User: The target is the manganese transport regulator.

Target sequence: MPTPSMEDYLEKIYLSIQQKGYARSVDIASSLNVLPSSVTKMMQKLDEEGFGIYEKYRGFVLTDKGTAIAKKLVEKHEMLEDFLKMIGVQDKNIYEEVEKLEHYISKETSLCLSTLIDFFEENPSVRKQYLQFRNKKM

Starting binder sequence: MTLEERLEELEEMRALTYIMYENAQDMQAQAIADGDKELKKIAQSLGDVLRILLLFIDKQIEEVKKEMQ

Modelled complex:
Amino acid sequence: MPTPSMEDYLEKIYLSIQQKGYARSVDIASSLNVLPSSVTKMMQKLDEEGFGIYEKYRGFVLTDKGTAIAKKLVEKHEMLEDFLKMIGVQDKNIYEEVEKLEHYISKETSLCLSTLIDFFEENPSVRKQYLQFRNKKM
Amino acid sequence: MTLEERLEELEEMRALTYIMYENAQDMQAQAIADGDKELKKIAQSLGDVLRILLLFIDKQIEEVKKEMQ
């Protein structure tokens, strides 16, 4: 299983490939606020562990294994953000707060988040009652 | 929906929310051990919201149980 640092790289590499069709060290370095040489070293480690590979014309790309992990990480980020918004957390830095939290969310917790999101979406009157209750307590 | 069905749904919601609350407490403990002040604040805030959600669910369960008597 990848480390938290490797997970950040996988997520950013995946998003870059989706958006631009490639993942260049300078672009990944900018998004993670690290040196391009650090990205190059991590890409080598990702290759060694079977998550990525260098291709002659496309550059660094993710393997099926790396892509599967990166997709789940992106989905977990989006689900956690949606959940926090749903339970009434309104923070200008919610994206950055989710970035910190997502590495500590287990598979069990992810299922709980998905289930609770579905419940409130299916029961909007209950969600409204909860938000009113929370406002009185806070 | 019957009162029994609503109670079952509420008890499921409570169980799931409690798991997340415990995870938030674990995150806070880990953040304290690591000296990560930003994560500590975030985990504490999450825990506080989840505690309020647990109180709300418990109140809903109590109301349904009273109506079933």
């Amino acid at each position: 299983m990848p480390t938290p640092s490797m997970e950040d790289y996988l997520e950013k590499i995946y998003l870059s490939i989706q958006q631009k069709g490639y993942a260049r060290s300078v672009d990944i370095a900018s998004s993670l606020n690290v040196l391009p040489s650090s990205v190059t070293k991590m890409m080598q480690k990702l290759d060694e562990e079977g998550f990525g590979i260098y291709e002659k014309y496309r550059g660094f790309v993710l393997t099926d294994k790396g892509t599967a992990i990166a997709k789940k990480l992106v989905e977990k980020h989006e689900m956690l953000e949606d959940f926090l918004k749903m339970i009434g957390v309104q923070d200008k830095n919610i994206y950055e707060e989710v970035e910190k939290l997502e590495h500590y969310i287990s598979k069990e917790t992810s299922l709980c988040l998905s289930t609770l999101i579905d419940f409130f979406e299916e029961n909007p009157s209950v969600r409204k009652q909860y938000l009113q209750f929370r406002n009185k307590k806070m | 929906m019957t009162l029994e069905e609503r109670l079952e749904e509420l008890e499921e919601m409570r169980a799931l929310t409690y798991i997340m609350y415990e995870n938030a407490q674990d995150m806070q403990a880990q953040a304290i051990a690591d000296g990560d002040k930003e994560l500590k604040k975030i985990a504490q805030s999450l825990g506080d919201v989840l505690r309020i959600l647990l109180l709300f669910i418990d109140k809903q369960i109590e109301e349904v149980k009273k109506e079933m008597q």

Advisor: Every structure and binding outcome here is a computed prediction, not a measurement.

User: The first trial is p.Leu16Val, in the binder's first helix. The starting design has no reliable placement on the target, so Leu16 has no assignable contacts. Is the variant a weaker or stronger partner?

Advisor: Far stronger, the predictions suggest. The binder now docks, with Val16 against the target's helical residues Cys112 and Leu116. A shorter hydrophobic side chain may let the two helices sit closer. This variant becomes the template, the best design so far, on which further substitutions are made.

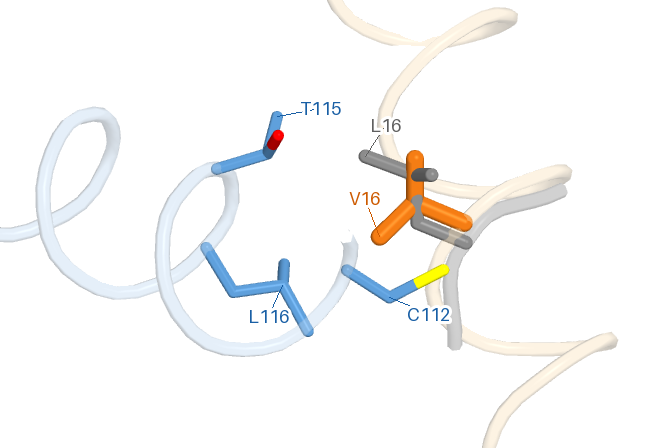
The p.Leu16Val site, with the old side chain gray, the new one orange, and target Cys112, Thr115 and Leu116 blue. In every panel, a dashed line is a polar contact in that particular model; a bond that most other predictions lack is treated as absent in the text.

User: In the same helix, Met27 touches target Leu101, Tyr104 and Ile105. Would p.Val16Asp + p.Met27Trp be preferred over the template?

Advisor: No, the template is predicted to bind far better and stays. The variant has no dependable pose. Aspartate may bury a charge beside target Leu116, and tryptophan may be too bulky, but their effects cannot be separated.

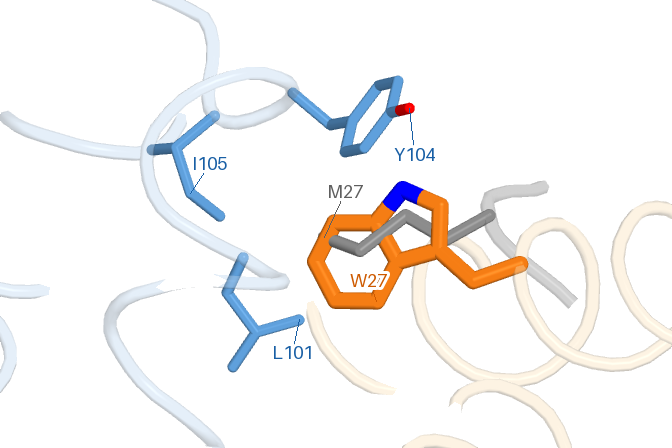
The p.Met27Trp substitution beside target Leu101, Tyr104 and Ile105.

User: The binder's Ile19, in the first helix, meets target Glu108 and Cys112, while its Phe56, in the second, meets Val126, Gln129, Tyr130 and Phe133. Is p.Ile19Ser + p.Phe56Met likely to make the binder stickier?

Advisor: No, it is expected to be much less sticky, so the template stands. No convincing complex emerges. Serine removes nonpolar surface and methionine removes an aromatic ring, and either loss could be responsible.

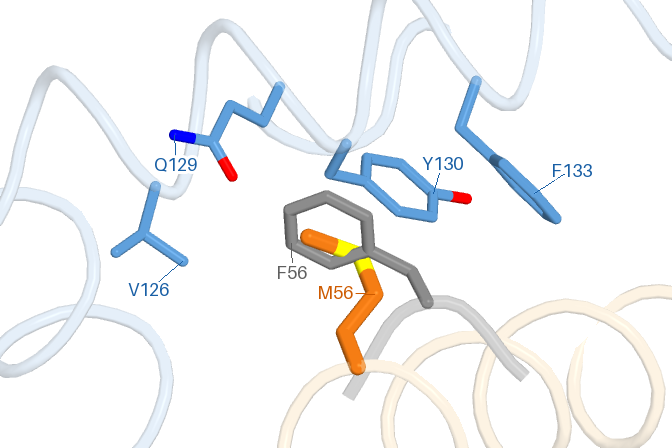
The p.Phe56Met substitution among target Val126, Gln129, Tyr130 and Phe133.

User: Ile42, in the binder's second helix, rests against target Glu97, Lys100 and Leu101. Is the p.Ile42Val variant a weaker or stronger partner?

Advisor: Apparently neither, as modelled. Valine reaches the same residues, so isoleucine's extra carbon seems dispensable. The template keeps Ile42.

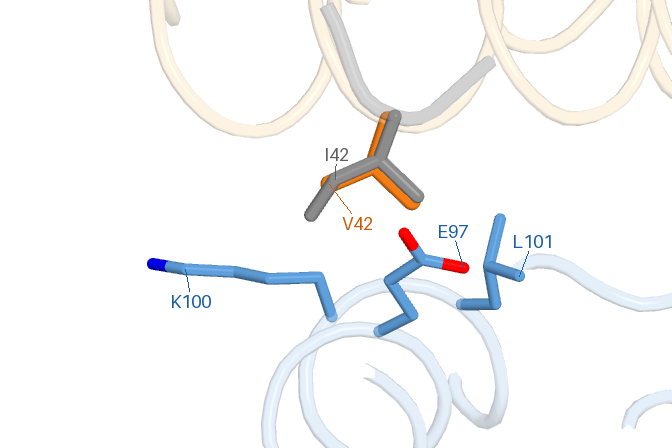
The p.Ile42Val substitution with target Glu97, Lys100 and Leu101.

User: Back at the binder's Phe56, which lies against target Tyr130, Phe133 and their neighbours, would p.Phe56Ile alone be preferred over the template?

Advisor: No, predicted binding is far better with the template, and Phe56 stays. The variant cannot be placed with confidence. Since isoleucine is also hydrophobic, this aromatic patch probably needs the reach or flat face of a ring.

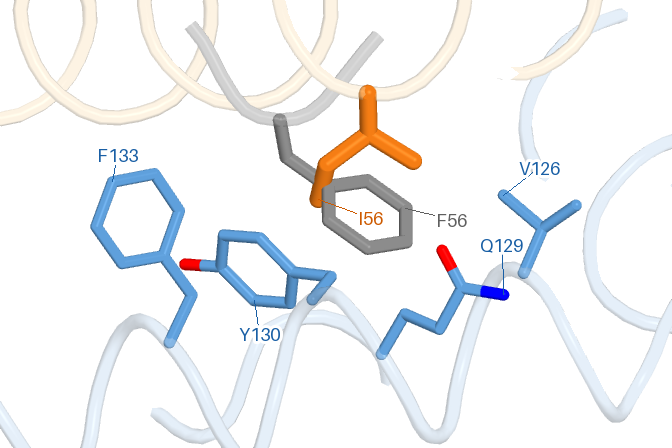
The p.Phe56Ile substitution facing target Val126, Gln129, Tyr130 and Phe133.

User: Met13, in the binder's first helix, contacts target Thr115, Leu116 and Phe119. Is p.Met13Gln likely to make the binder stickier?

Advisor: No, likely far less sticky by prediction, so Met13 is retained. The binder loses its defined position. Glutamine is about as long as methionine, which suggests that the trouble is a polar amide giving up water to face a largely nonpolar surface.

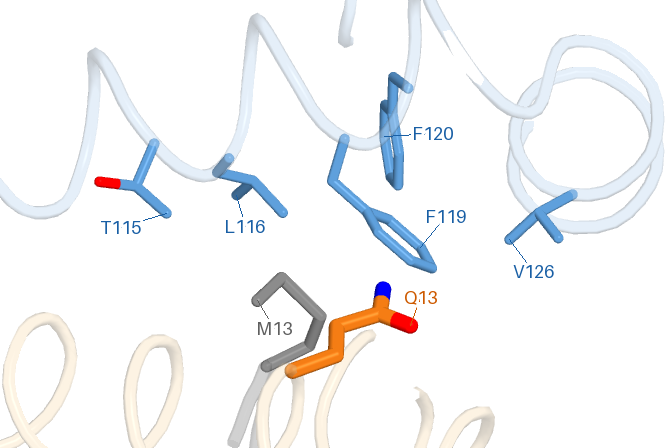
The p.Met13Gln substitution near target Thr115, Leu116, Phe119 and Phe120.

User: The next trial changes Met13 together with Met20, farther along that helix, which touches target Phe83, Thr109, Cys112, Leu113 and Leu116. Does p.Met13Glu + p.Met20Leu give a weaker or stronger partner?

Advisor: Much weaker, it appears from the modelling, and no trustworthy pose remains. Glutamine at position 13 is already poorly tolerated, so a charged glutamate could explain the loss, leaving the effect of Leu20 unknown. Neither substitution is kept.

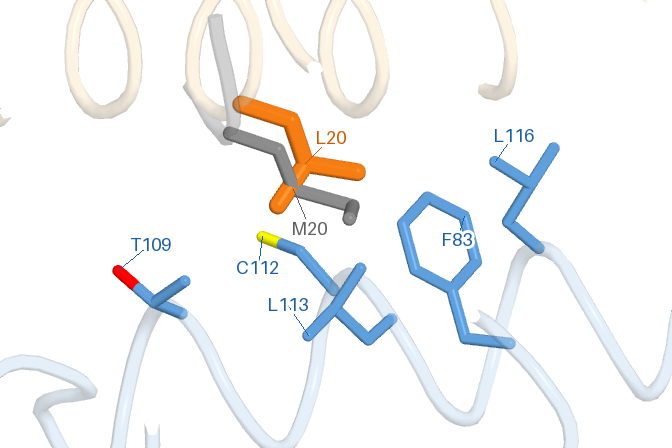
The p.Met20Leu substitution with target Phe83, Thr109, Cys112, Leu113 and Leu116.

User: Would p.Met27Lys, replacing the side chain that meets target Leu101, Tyr104 and Ile105, be preferred over the template?

Advisor: No, the template is computed to bind far better and is retained. The variant's docking is uncertain. Lysine is long and flexible like methionine, but its charged tip probably suits these hydrophobic neighbours poorly.

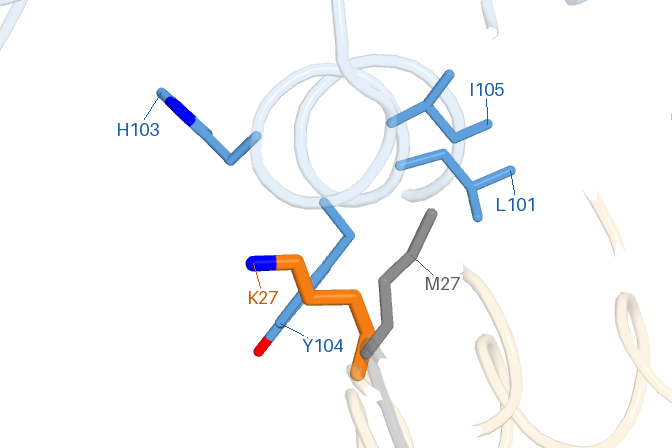
The p.Met27Lys substitution beside target Leu101, His103, Tyr104 and Ile105.

User: Asp36, in the loop between the binder's helices, forms a salt bridge with target Lys100. Is p.Asp36Asn likely to make the binder stickier?

Advisor: No, it is predicted to be far less sticky, with no reliable bound arrangement. Asparagine preserves the approximate shape but removes the charge, so attraction to Lys100 probably helps anchor the loop. Asp36 stays.

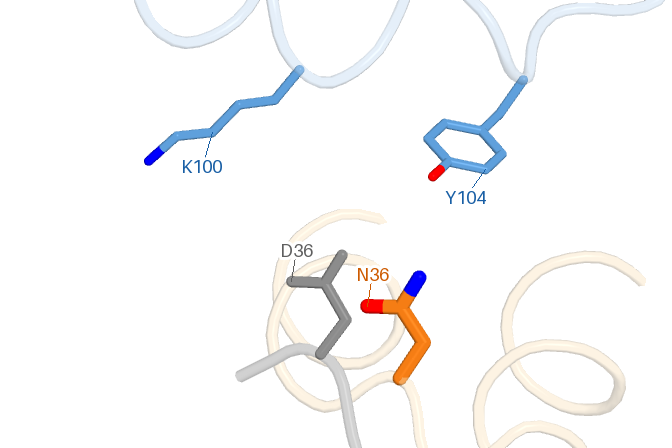
The p.Asp36Asn substitution near target Lys100 and Tyr104.

User: Val49, in the binder's second helix, touches target Ile87. Is the p.Val49Asn variant a weaker or stronger partner?

Advisor: Stronger, according to the prediction. Asn49 still touches Ile87 and adds a hydrogen bond to target Arg134. The amide likely helps because it finds a polar partner without giving up the packing. This variant becomes the template.

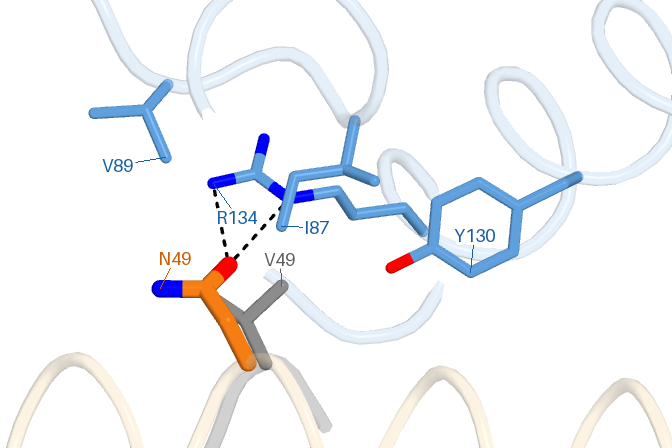
The p.Val49Asn substitution among target Ile87, Val89, Tyr130 and Arg134.

User: The binder's Gln60 hydrogen-bonds to target Gln129, one turn from where Phe56 meets the aromatic patch. Would p.Phe56Met + p.Gln60Met be preferred over the new template?

Advisor: No, the template is expected to bind far better, so neither is adopted. The variant finds no clear seat on the target. Every trial that removes Phe56 fares badly, making the ring a suspect, but losing the hydrogen-bonding amide of Gln60 may also matter.

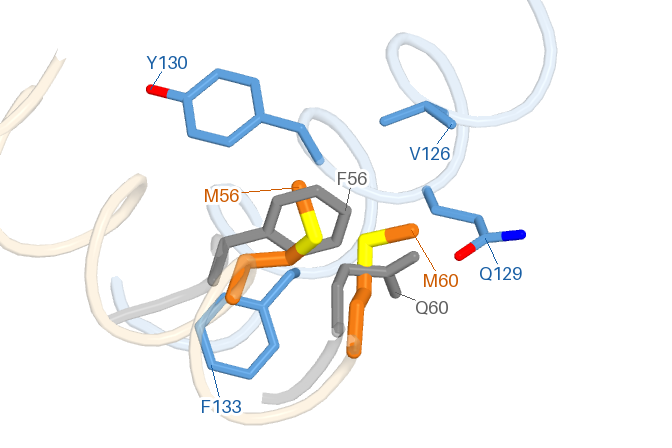
The p.Phe56Met + p.Gln60Met substitutions with target Val126, Gln129, Tyr130 and Phe133.

User: Leu46, in the binder's second helix, leans on target Leu101. Is p.Leu46Ser likely to make the binder stickier?

Advisor: No, predicted binding is about unchanged. Ser46 trades that packing for a hydrogen bond to target Glu97. Elsewhere, binder Arg6 gains contact with target Phe119 and binder Glu12 with Thr115, while binder Met13 and Val16 lose Thr115 and Ile19 loses Glu108. These gains and losses may cancel. The template keeps Leu46.

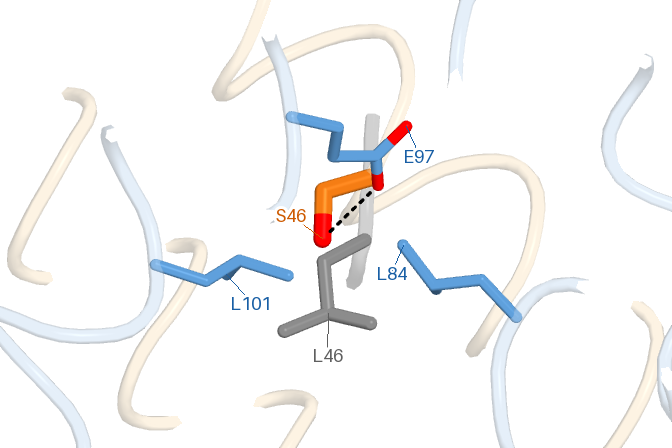
The p.Leu46Ser substitution near target Leu84, Glu97 and Leu101.

User: The binder's Met20 spans target Phe83, Thr109, Cys112, Leu113 and Leu116, and its Met27 covers Leu101, Tyr104 and Ile105. Does p.Met20Ala + p.Met27Val give a weaker or stronger partner?

Advisor: Stronger, it appears in the modelling, and both enter the template. Ala20 touches only Leu113, and Val27 only Tyr104. Binder Leu53 now reaches target Leu116, while Val16 loses a contact with target Thr115. Less bulk may let the helices settle more comfortably, though this trial alone cannot credit either substitution.

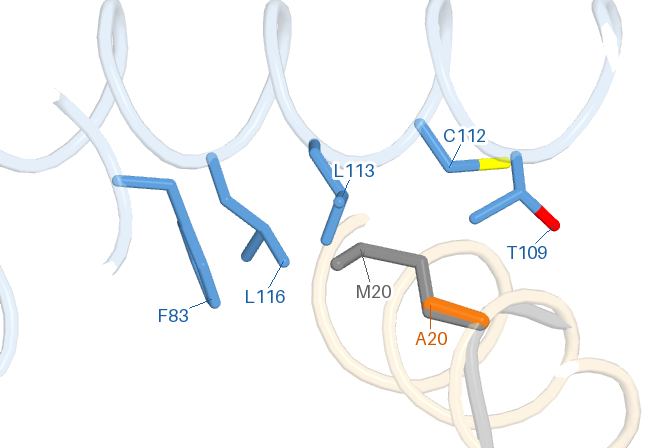
The p.Met20Ala substitution with target Phe83, Thr109, Cys112, Leu113 and Leu116.

User: Binder Ile19 meets target Glu108 and Cys112, and Ile52, in the second helix, meets target Tyr130, Phe133, Arg134, Lys137 and Met138. Would p.Ile19Tyr + p.Ile52Leu be preferred over the template?

Advisor: No, neither design is predicted to bind better, so the template stands. Tyr19 adds target Thr109, while Leu52 gives up Tyr130 and Met138. Binder Asn23 also loses hydrogen bonds to target Ser106 and the Tyr104 backbone, and binder Leu55 leaves Phe133. The pair seems tolerated, though opposing effects could be hidden.

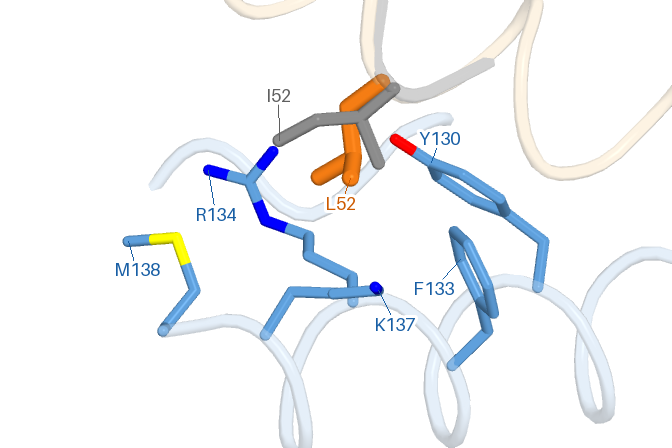
The p.Ile52Leu substitution among target Tyr130, Phe133, Arg134, Lys137 and Met138.

User: Binder Val27 touches just target Tyr104. Is restoring methionine with p.Val27Met likely to make the binder stickier?

Advisor: No, its expected grip is much the same, and Val27 stays. Methionine regains target Leu101 and Ile105. Among other shifts, binder Asn23 swaps hydrogen bonds to the target's backbone for one to Glu108, Ala20 leaves target Leu113, and binder Glu38 nears the like-charged target Glu96. Since either residue serves at position 27, the earlier gain probably comes from p.Met20Ala.

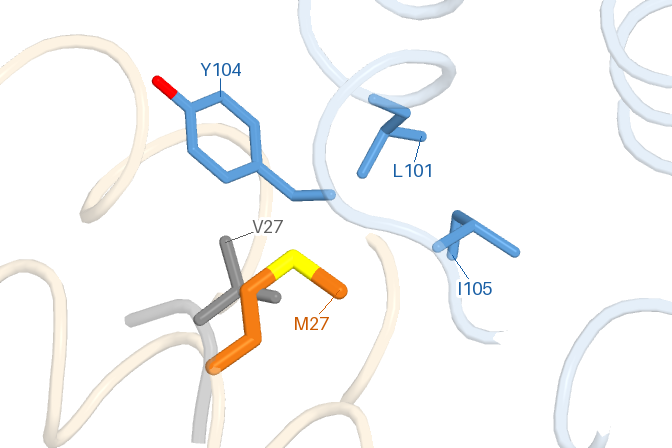
The p.Val27Met substitution beside target Leu101, Tyr104 and Ile105.

User: Lys59, late in the binder's second helix, lies against target Phe133. Is the p.Lys59Thr variant a weaker or stronger partner?

Advisor: Apparently neither, by prediction. The shorter threonine only grazes Phe133, suggesting that this contact adds little while binder Ile52, Leu55 and Phe56 are there to cover the same ring. The template keeps Lys59.

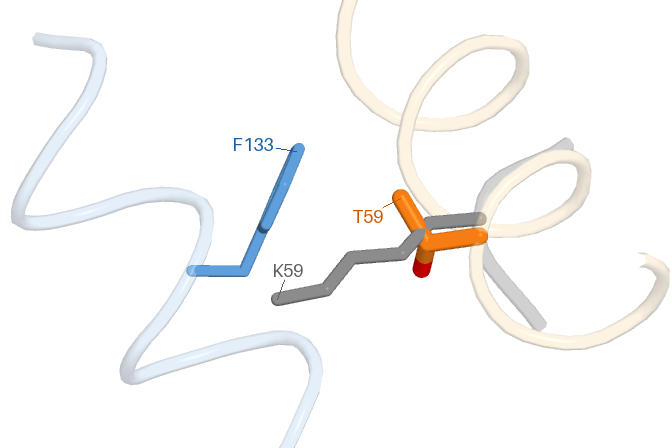
The p.Lys59Thr substitution next to target Phe133.

User: Which design ranks best overall?

Advisor: The one carrying p.Leu16Val + p.Met20Ala + p.Met27Val + p.Val49Asn. It has a confidently modelled interface and is predicted to bind far better than the start.

Its sequence: MTLEERLEELEEMRAVTYIAYENAQDVQAQAIADGDKELKKIAQSLGDNLRILLLFIDKQIEEVKKEMQ

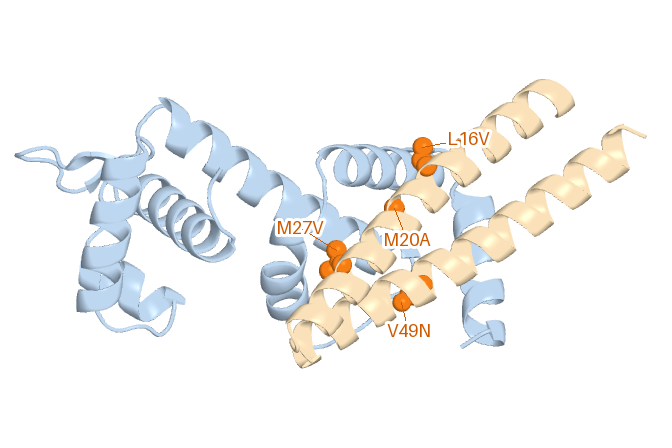
The whole final complex, with the target pale blue, the binder pale orange, and side chains that differ from the start as orange spheres.

User: What does this target want from a binder?

Advisor: Along the binder's first helix, the predictions favor nonpolar side chains of suitable size: methionine at 13 against target Leu116 and Phe119, a compact valine at 16 against Cys112 and Leu116, probably a small alanine at 20, and valine or methionine at 27 against Tyr104. In the loop, they favor a negative charge at 36 opposite target Lys100. In the second helix, they favor asparagine at 49, hydrogen-bonded to target Arg134, and phenylalanine at 56 against Tyr130 and Phe133.

Binder positions 42, 46 and 59 tolerate the smaller residues tried. The changes to avoid, on these predictions, are a polar residue at 13, leucine at 16, lysine at 27, and loss of either the charge at 36 or the ring at 56.